The surface this antibody covers is mostly loops, with a few strand residues alongside, and it mixes aromatic and aliphatic side chains with a run of polar residues and lysines. It belongs to a PemK/MazF family toxin from a type II toxin-antitoxin system of Mammaliicoccus. Every structure and outcome here is a computer prediction, and none is a laboratory measurement.

The target sequence: MDLVNTPRDLINKIVYASFPYFDLKTNKKGYKLRPVLIIGAEKDCFECDLTMLPISTVSNKVNLHPIYDVNIGLLECPSLHSIYKEICYVRTHKQSTVYSKDIVTSKKFDDLSITYQEKLEEIKFKVSEFNKTLF

The starting Fv, with its heavy and light variable domains: VH: QVHLVQSGAEVKKPGASVKVSCKASGYTFTRADIHWVRQAPGQRLEWMGWIFPGSGETRYSQKFQDRVTITRDTSASTAYMELSSLRSEDTAVYYCALEFNEDGLLGLTIWGQGTMVTVSS VL: DIVMTQSPDSLAVSLGERATINCKSSQNIAEFGASLNNLAWYQQKPGQPPKLLFYWASQQASGVPDRFSGSGSGTDFTLTISSLQAEDVAVYYCHQDRSYPWTFGGGTKVEIK

In silico complex, binder last:
């Protein structure tokens, strides 16, 4: 995969991020890798916080948002390297932060601005619309 | 059950080409990268390249880039590795291996049985 | 190219004893920011393809016995078998996937003493 030189190089990319967890049964620390869409960077240099949108199957469909969950699964976006589920969603109403040390940049990732430009514009629009509901 | 089945052993003369097949089953063919890794007798494993069957995108090790071509046939769930201008140093077992999109962050989890390619006069 | 250097080249260990295999990379193979290390361990028995044991240096692959552990960061990595069993006789390879071309170590042959 291409080198990442600055935090802004990650914008519009689907990457895997590491989320720590503690397994109470085994009393051991671990992590889970989850796909995220990077939409912003705190600084022009590493290490920094990145703004991301989570990508999830939304397994409990009661939680699925009819407006802000955008389908990016393999049925709609079959050329993505990072997505292996037939149906899954970019959650445009759930902006969050991930630290740059916790993302995978050396393996395959997707650049939506290259592979699925229309989907990326839909996601940007939904984020913009959701942001209008914030103070 | 996910598995990879490779084509049979080959004996080739120097200067020829070889094309090894790798038929995948038990998963959606476009979900995983297929890597090619070789091992000469008594030597370490050597990564040659990968293909993403969803798009046909490839990446090659610089060492092999002028001589290797990796392709796929999605309708047959089969990947191919072709190595041209063979030399005796190309005598090796050639493996295909899967890196699932998620499992690609977890290593090469499923390997084919290997294909012995012997290059001799 | 990142050179992966394993030590020792071969190791003879009594059943039930600890086996320790070291792998050193010629360059730092941590992800940007050093939280994740792009190192895997593979076990290979004669006439068989490799089997994945660990990824990201310390994360255990499915079906790998708990007597195996992986550790290390940056350039120095270790695979440990806490109590060697007969079925653990194999060659072990480390592998980096931080930078192309992805490269393997030279291997460490583990035998029963």
């Amino acid at each position: 995969m291409d080198l990442v030189n600055t935090p802004r190089d990650l914008i519009n990319k689907i990457v895997y991020a590491s989320f720590p967890y503690f397994d109470l049964k085994t009393n051991k620390k671990g992590y889970k890798l989850r796909p995220v869409l990077i939409i912003g960077a705190e600084k022009d240099c590493f290490e920094c916080d990145l703004t991301m949108l989570p990508i999830s199957t939304v397994s409990n469909k009661v939680n699925l948002h009819p407006i802000y969950d955008v389908n990016i699964g393999l049925l709609e976006c079959p050329s993505l390297h990072s997505i292996y589920k037939e149906i899954c969603y970019v959650r445009t109403h759930k902006q969050s932060t991930v630290y740059s040390k916790d993302i995978v940049t050396s393996k395959k990732f997707d650049d939506l601005s290259i592979t699925y430009q229309e989907k990326l514009e839909e996601i940007k629009f939904k984020v913009s619309e959701f942001n209008k509901t914030l103070f | 059950q996910v598995h990879l089945v490779q084509s049979g052993a080959e004996v080739k003369k120097p200067g020829a080409s070889v094309k090894v097949s790798c038929k995948a089953s038990g998963y959606t063919f476009t979900r995983a990268d297929i890597h090619w890794v070789r091992q000469a007798p008594g030597q370490r494993l050597e990564w040659m390249g990968w293909i993403f069957p969803g798009s046909g995108e490839t990446r090659y090790s610089q060492k092999f880039q002028d001589r290797v071509t990796i392709t796929r046939d999605t309708s047959a769930s089969t990947a191919y590795m072709e190595l041209s201008s063979l030399r005796s140093e190309d005598t090796a077992v050639y493996y295909c291996a899967l890196e699932f999109n998620e499992d690609g962050l977890l290593g090469l989890t499923i390997w084919g049985q290997g294909t012995m390619v012997t290059v001799s006069s | 190219d990142i050179v992966m250097t394993q030590s020792p080249d071969s190791l003879a260990v009594s059943l039930g004893e600890r086996a320790t295999i070291n792998c050193k990379s010629s360059q730092n193979i941590a992800e940007f920011g050093a939280s994740l290390n792009n190192l895997a361990w593979y076990q290979q028995k004669p006439g068989q393809p490799p089997k994945l044991l660990f990824y990201w240096a310390s994360q255990q692959a499915s079906g790998v016995p708990d007597r195996f552990s992986g550790s290390g960061s940056g350039t120095d990595f270790t695979l440990t078998i806490s109590s060697l069993q007969a079925e653990d006789v194999a060659v072990y390879y480390c592998h980096q996937d931080r930078s192309y071309p992805w490269t393997f170590g030279g291997g460490t042959k583990v035998e029963i003493k």

Numbering runs sequentially along each chain. Binder residues carry H: for heavy or L: for light, and target residues have no prefix, so H81 is a target histidine. Each step changes the running best, initially the starting Fv.

Does the H:R31K variant retain less affinity for the target than the running best? No, it is predicted to retain about the same. In CDR-H1, the arginine only grazes L74 and Y84, while lysine rests against both and hydrogen-bonds to the backbone of L80 and I83. The added contacts bring no clear benefit, so arginine stays.

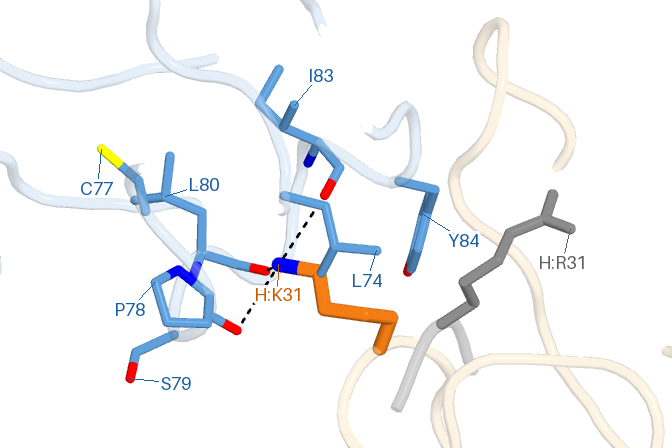
H:R31K near L74, L80, I83 and Y84, with the old side chain in gray, the new one in orange and target residues in blue. Dashes in these pictures mark polar contacts in a single prediction; the text goes by what most predictions agree on, which may be fewer bonds.

Would H:G54A+L:F32N be a step backward for this binder? No, it is a predicted step forward, and the pair joins the running best. In CDR-L1, phenylalanine lay against F46. Asparagine instead leans on K101 and hydrogen-bonds to T105 and the I103 backbone, suggesting that a small polar side chain suits this loop. In CDR-H2, alanine just brushes P78, where glycine had no lasting contact. This step alone cannot divide the credit.

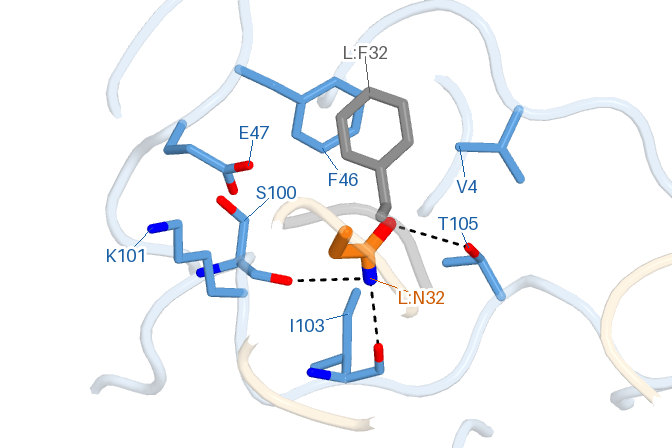
L:F32N among F46, K101, I103 and T105.

Where does the H:L105I variant land relative to the running best? On par, by prediction. This CDR-H3 leucine no longer has a stable partner, having lost Y16 and L33 in the previous step. Isoleucine reaches K107, but L:E31 loses side-chain contact with T105. The changes may cancel, and leucine is kept.

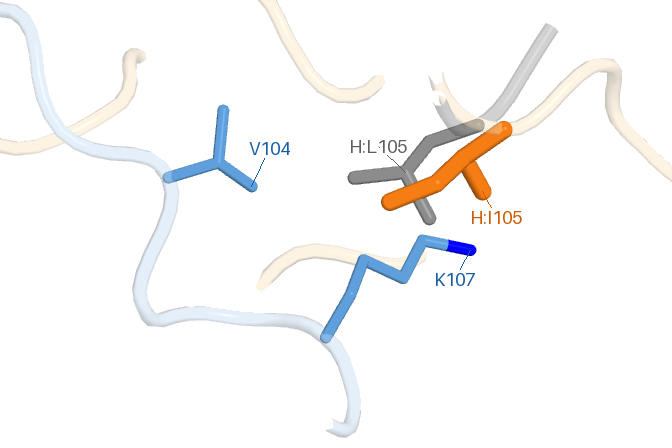
H:L105I beside V104 and K107.

Does binding get worse or better with L:D97N? Better, the prediction says, and it is carried forward. The CDR-L3 aspartate formed a salt bridge with K107. Asparagine still sits against that lysine and hydrogen-bonds to it through its own backbone, while L:N38 also gains a hydrogen bond to K107. The H:E99 salt bridge to K107 disappears too. This lysine may be better served by neutral hydrogen-bond partners than by surrounding acids.

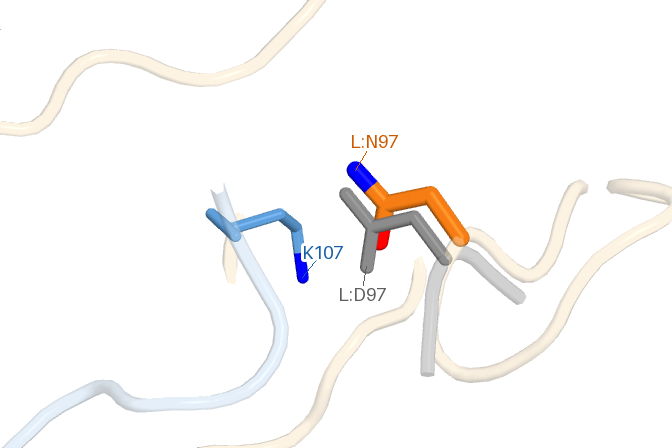
L:D97N next to K107.

How does binding shift, if at all, with L:N32F? It shifts downward in the prediction, so asparagine stays. Restoring phenylalanine gives contact with F46, K101 and T105, but gives up the hydrogen bonds asparagine now makes to the backbone of S100 and I103. A phenyl ring cannot replace those, which probably explains the drop. This reversal supports asparagine's share in the earlier paired gain, while leaving that of H:A54 unknown.

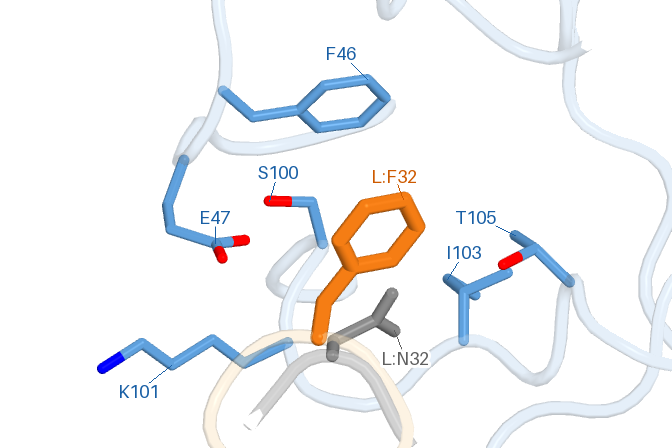
L:N32F with F46, S100, K101, I103 and T105.

Should L:S35D go into the affinity-maturation round? It is optional, since predicted binding is essentially unaffected. The CDR-L1 serine skims Y31, and aspartate settles more fully against it. The new charge finds no salt-bridge partner, and the running best keeps serine.

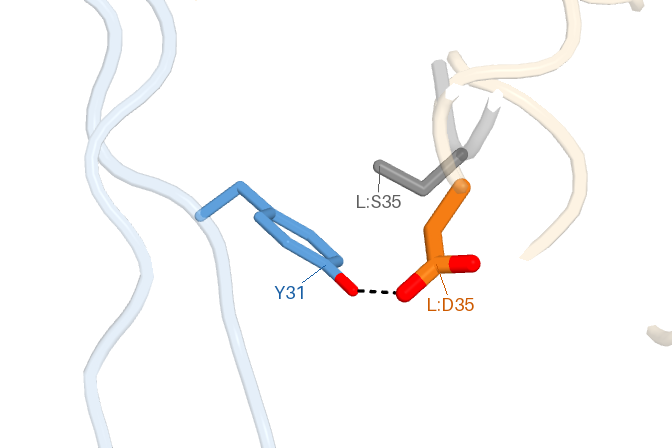
L:S35D beside Y31.

Does the L:N38Y variant retain less affinity than the running best? Yes, it is predicted to retain far less, and it is dropped. At this CDR-L1 position, asparagine hydrogen-bonds to K107. Tyrosine trades that for packing against V104 and S106 and a bond to the T105 backbone. Its neighbors also suffer: L:E31 loses its bond to the S106 backbone, L:N32 its bond to the I103 backbone, and L:L36 its contact with S18. The large ring seems to disturb the fit of the whole loop.

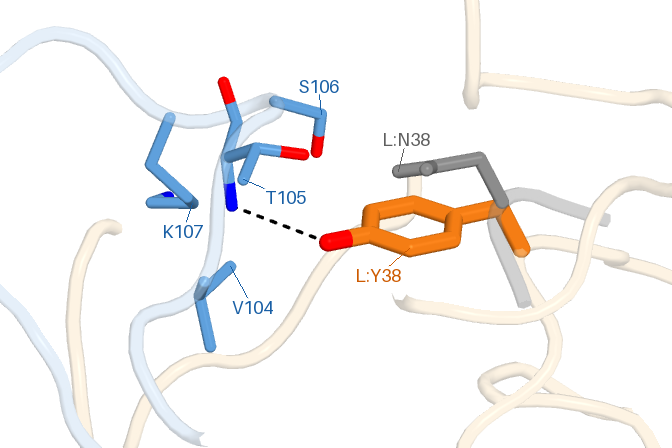
L:N38Y against V104, T105, S106 and K107.

Would H:E57Y be a step backward? No, the modelled result is more like standing still. The CDR-H2 glutamate has no consistent partner at this stage, whereas tyrosine lies against H81. H:D33 and H:F52 pick up Y84, but H:R31 stops packing against L74 and Y84. Contacts appear to be redistributed without net benefit, and glutamate remains.

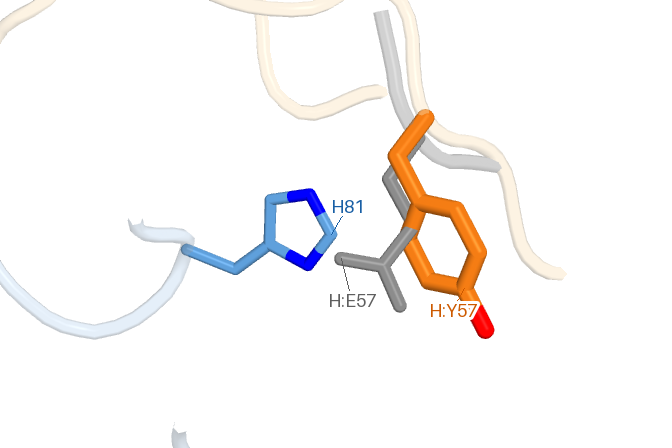
H:E57Y near H81, with the old binder laid onto the new pose.

Where does the L:E31P variant land relative to the running best? Below it in predicted binding, so glutamate is retained. This CDR-L1 residue rests on V104 and S106 and hydrogen-bonds to both the side chains and the backbone of T105 and S106. Proline has no polar side chain and only grazes T105. The bonds from L:N38 and L:N97 to K107 also vanish. New heavy-chain contacts with H81 and K108 apparently cannot make up for the lost network.

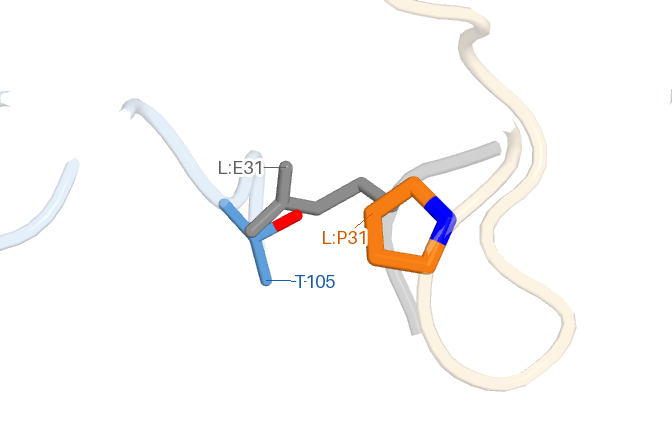
L:E31P near T105, with the old binder laid onto the new pose.

Is binding expected to get worse or better with H:S55T? Better, most likely, and this variant becomes the running best. The CDR-H2 serine makes no sustained contact, but threonine packs against S79. H:D33 also gains packing and a hydrogen bond with H81. The extra methyl group may fill a small gap and help seat the heavy chain on this target loop.

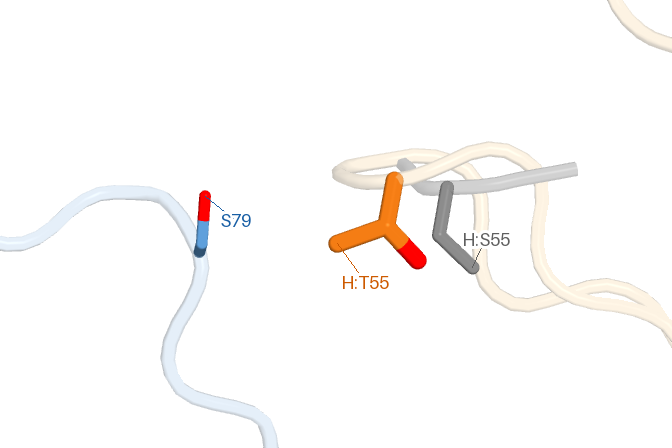
H:S55T beside S79.

How does binding shift, if at all, with L:N32I+L:R98I? It is predicted to shift sharply downward, and neither substitution is kept. L:I32 still touches K101 but cannot make asparagine's hydrogen bond to the I103 backbone. In CDR-L3, L:I98 lies against S106 as arginine did. Farther away, H:D33 lets go of H81 and L:L36 leaves S18. Losing the polar group at L:32 fits the phenylalanine result, but removing the arginine may matter too.

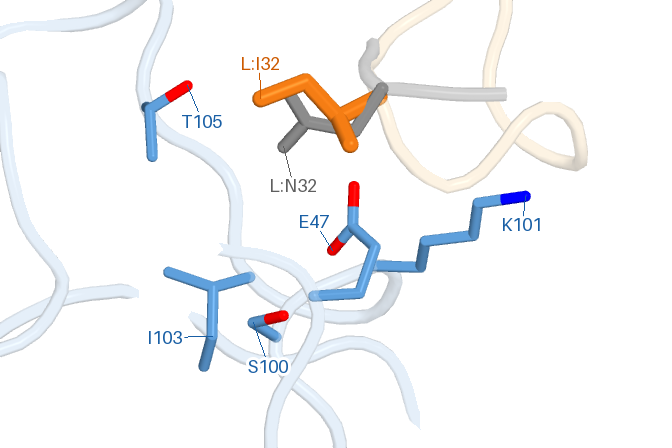
L:N32I near K101, I103 and T105.

Should L:Y100F go into the affinity-maturation round? It can be left out, as computed binding is about the same. Both rings at this CDR-L3 position lie against M1, so the hydroxyl seems to add little. Tyrosine stays.

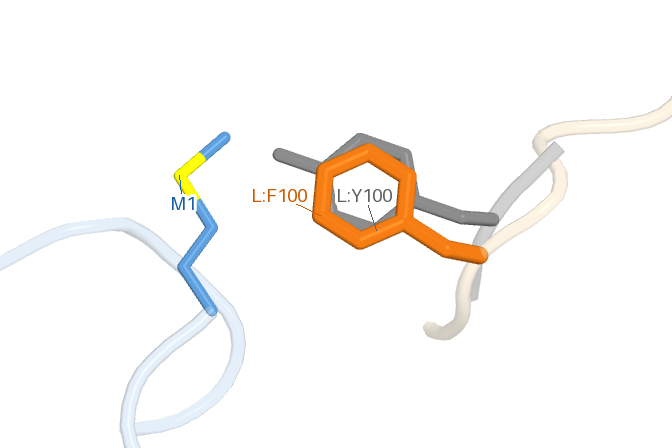
L:Y100F against M1.

Does the H:F52P+H:D103E variant retain less affinity than the running best? Yes, much less by prediction, so it is set aside. The CDR-H2 phenylalanine spans S79, L80 and H81, and proline holds none of them. H:T55 also loses S79, and H:D33 loses H81. In CDR-H3, aspartate skims L33 and Y84, and glutamate skims only L33. The missing aromatic ring is the likelier cause, though the substitutions are not tested separately.

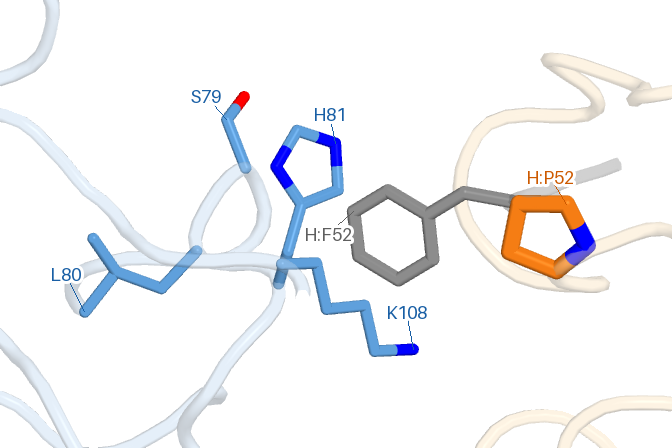
H:F52P near S79, L80 and H81.

Would H:E102V+H:G104W be a step backward? Yes, predicted binding worsens, and the running best is unchanged. Both positions are in CDR-H3. Valine keeps glutamate's contact with Y84 and adds I83, while tryptophan presses against L33, where glycine only brushed Y16 and L33. However, H:R31 loses its bond to the Y84 backbone and H:D33 loses H81. The added hydrophobic surface may come at the cost of those polar contacts, but neither substitution can be singled out.

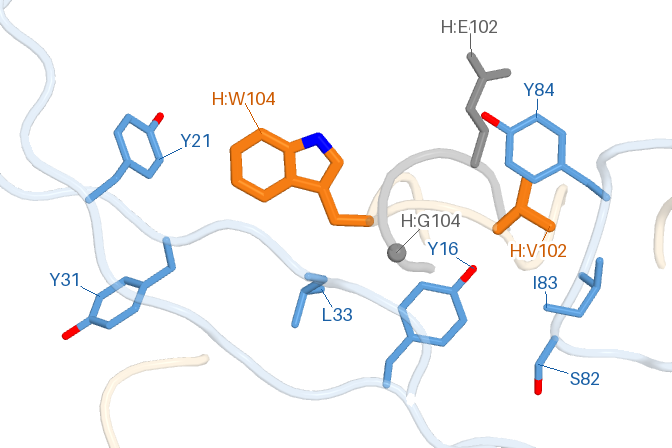
H:E102V+H:G104W among Y16, L33, I83 and Y84.

The best design overall carries H:G54A+H:S55T+L:F32N+L:D97N. It is predicted to bind far better than the start, with moderate confidence in the modelled interface.

Its sequence: VH: QVHLVQSGAEVKKPGASVKVSCKASGYTFTRADIHWVRQAPGQRLEWMGWIFPATGETRYSQKFQDRVTITRDTSASTAYMELSSLRSEDTAVYYCALEFNEDGLLGLTIWGQGTMVTVSS VL: DIVMTQSPDSLAVSLGERATINCKSSQNIAENGASLNNLAWYQQKPGQPPKLLFYWASQQASGVPDRFSGSGSGTDFTLTISSLQAEDVAVYYCHQNRSYPWTFGGGTKVEIK

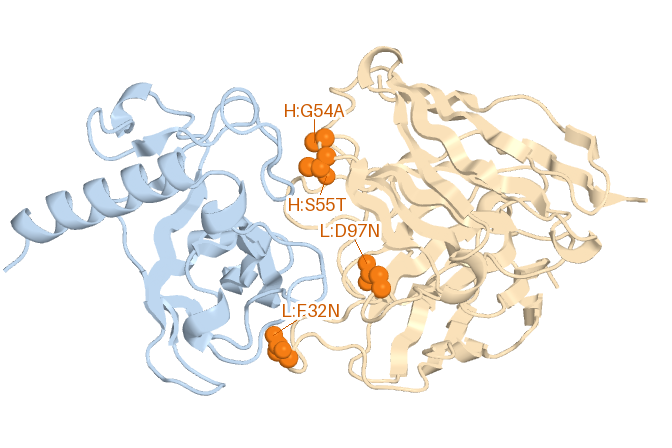
The final complex, with the target in pale blue, the binder in pale orange and the side chains that differ from the start as orange spheres.

For this target, the predictions favor a polar light-chain grip on the stretch from K101 to K107. That means glutamate at L:31 for T105 and S106, asparagine at L:32 for the I103 backbone, and neutral asparagines at L:38 and L:97 for K107. On the heavy chain, they favor threonine at H:55 against S79 and are consistent with keeping an aromatic ring at H:52 across S79 to H81, with H:D33 bonded to H81. L:L36 and L:W56 supply hydrophobic contact with S18, L33 and V104.

The substitutions tried at H:31, H:57, H:105, L:35 and L:100 make little predicted difference. The predictions disfavor bulky rings at L:32 and L:38, proline at L:31, and the tested pairs that remove the H:52 ring, make L:32 and L:98 hydrophobic, or add hydrophobic bulk to CDR-H3. Here, extra packing is seldom predicted to pay when it displaces the hydrogen bonds around it.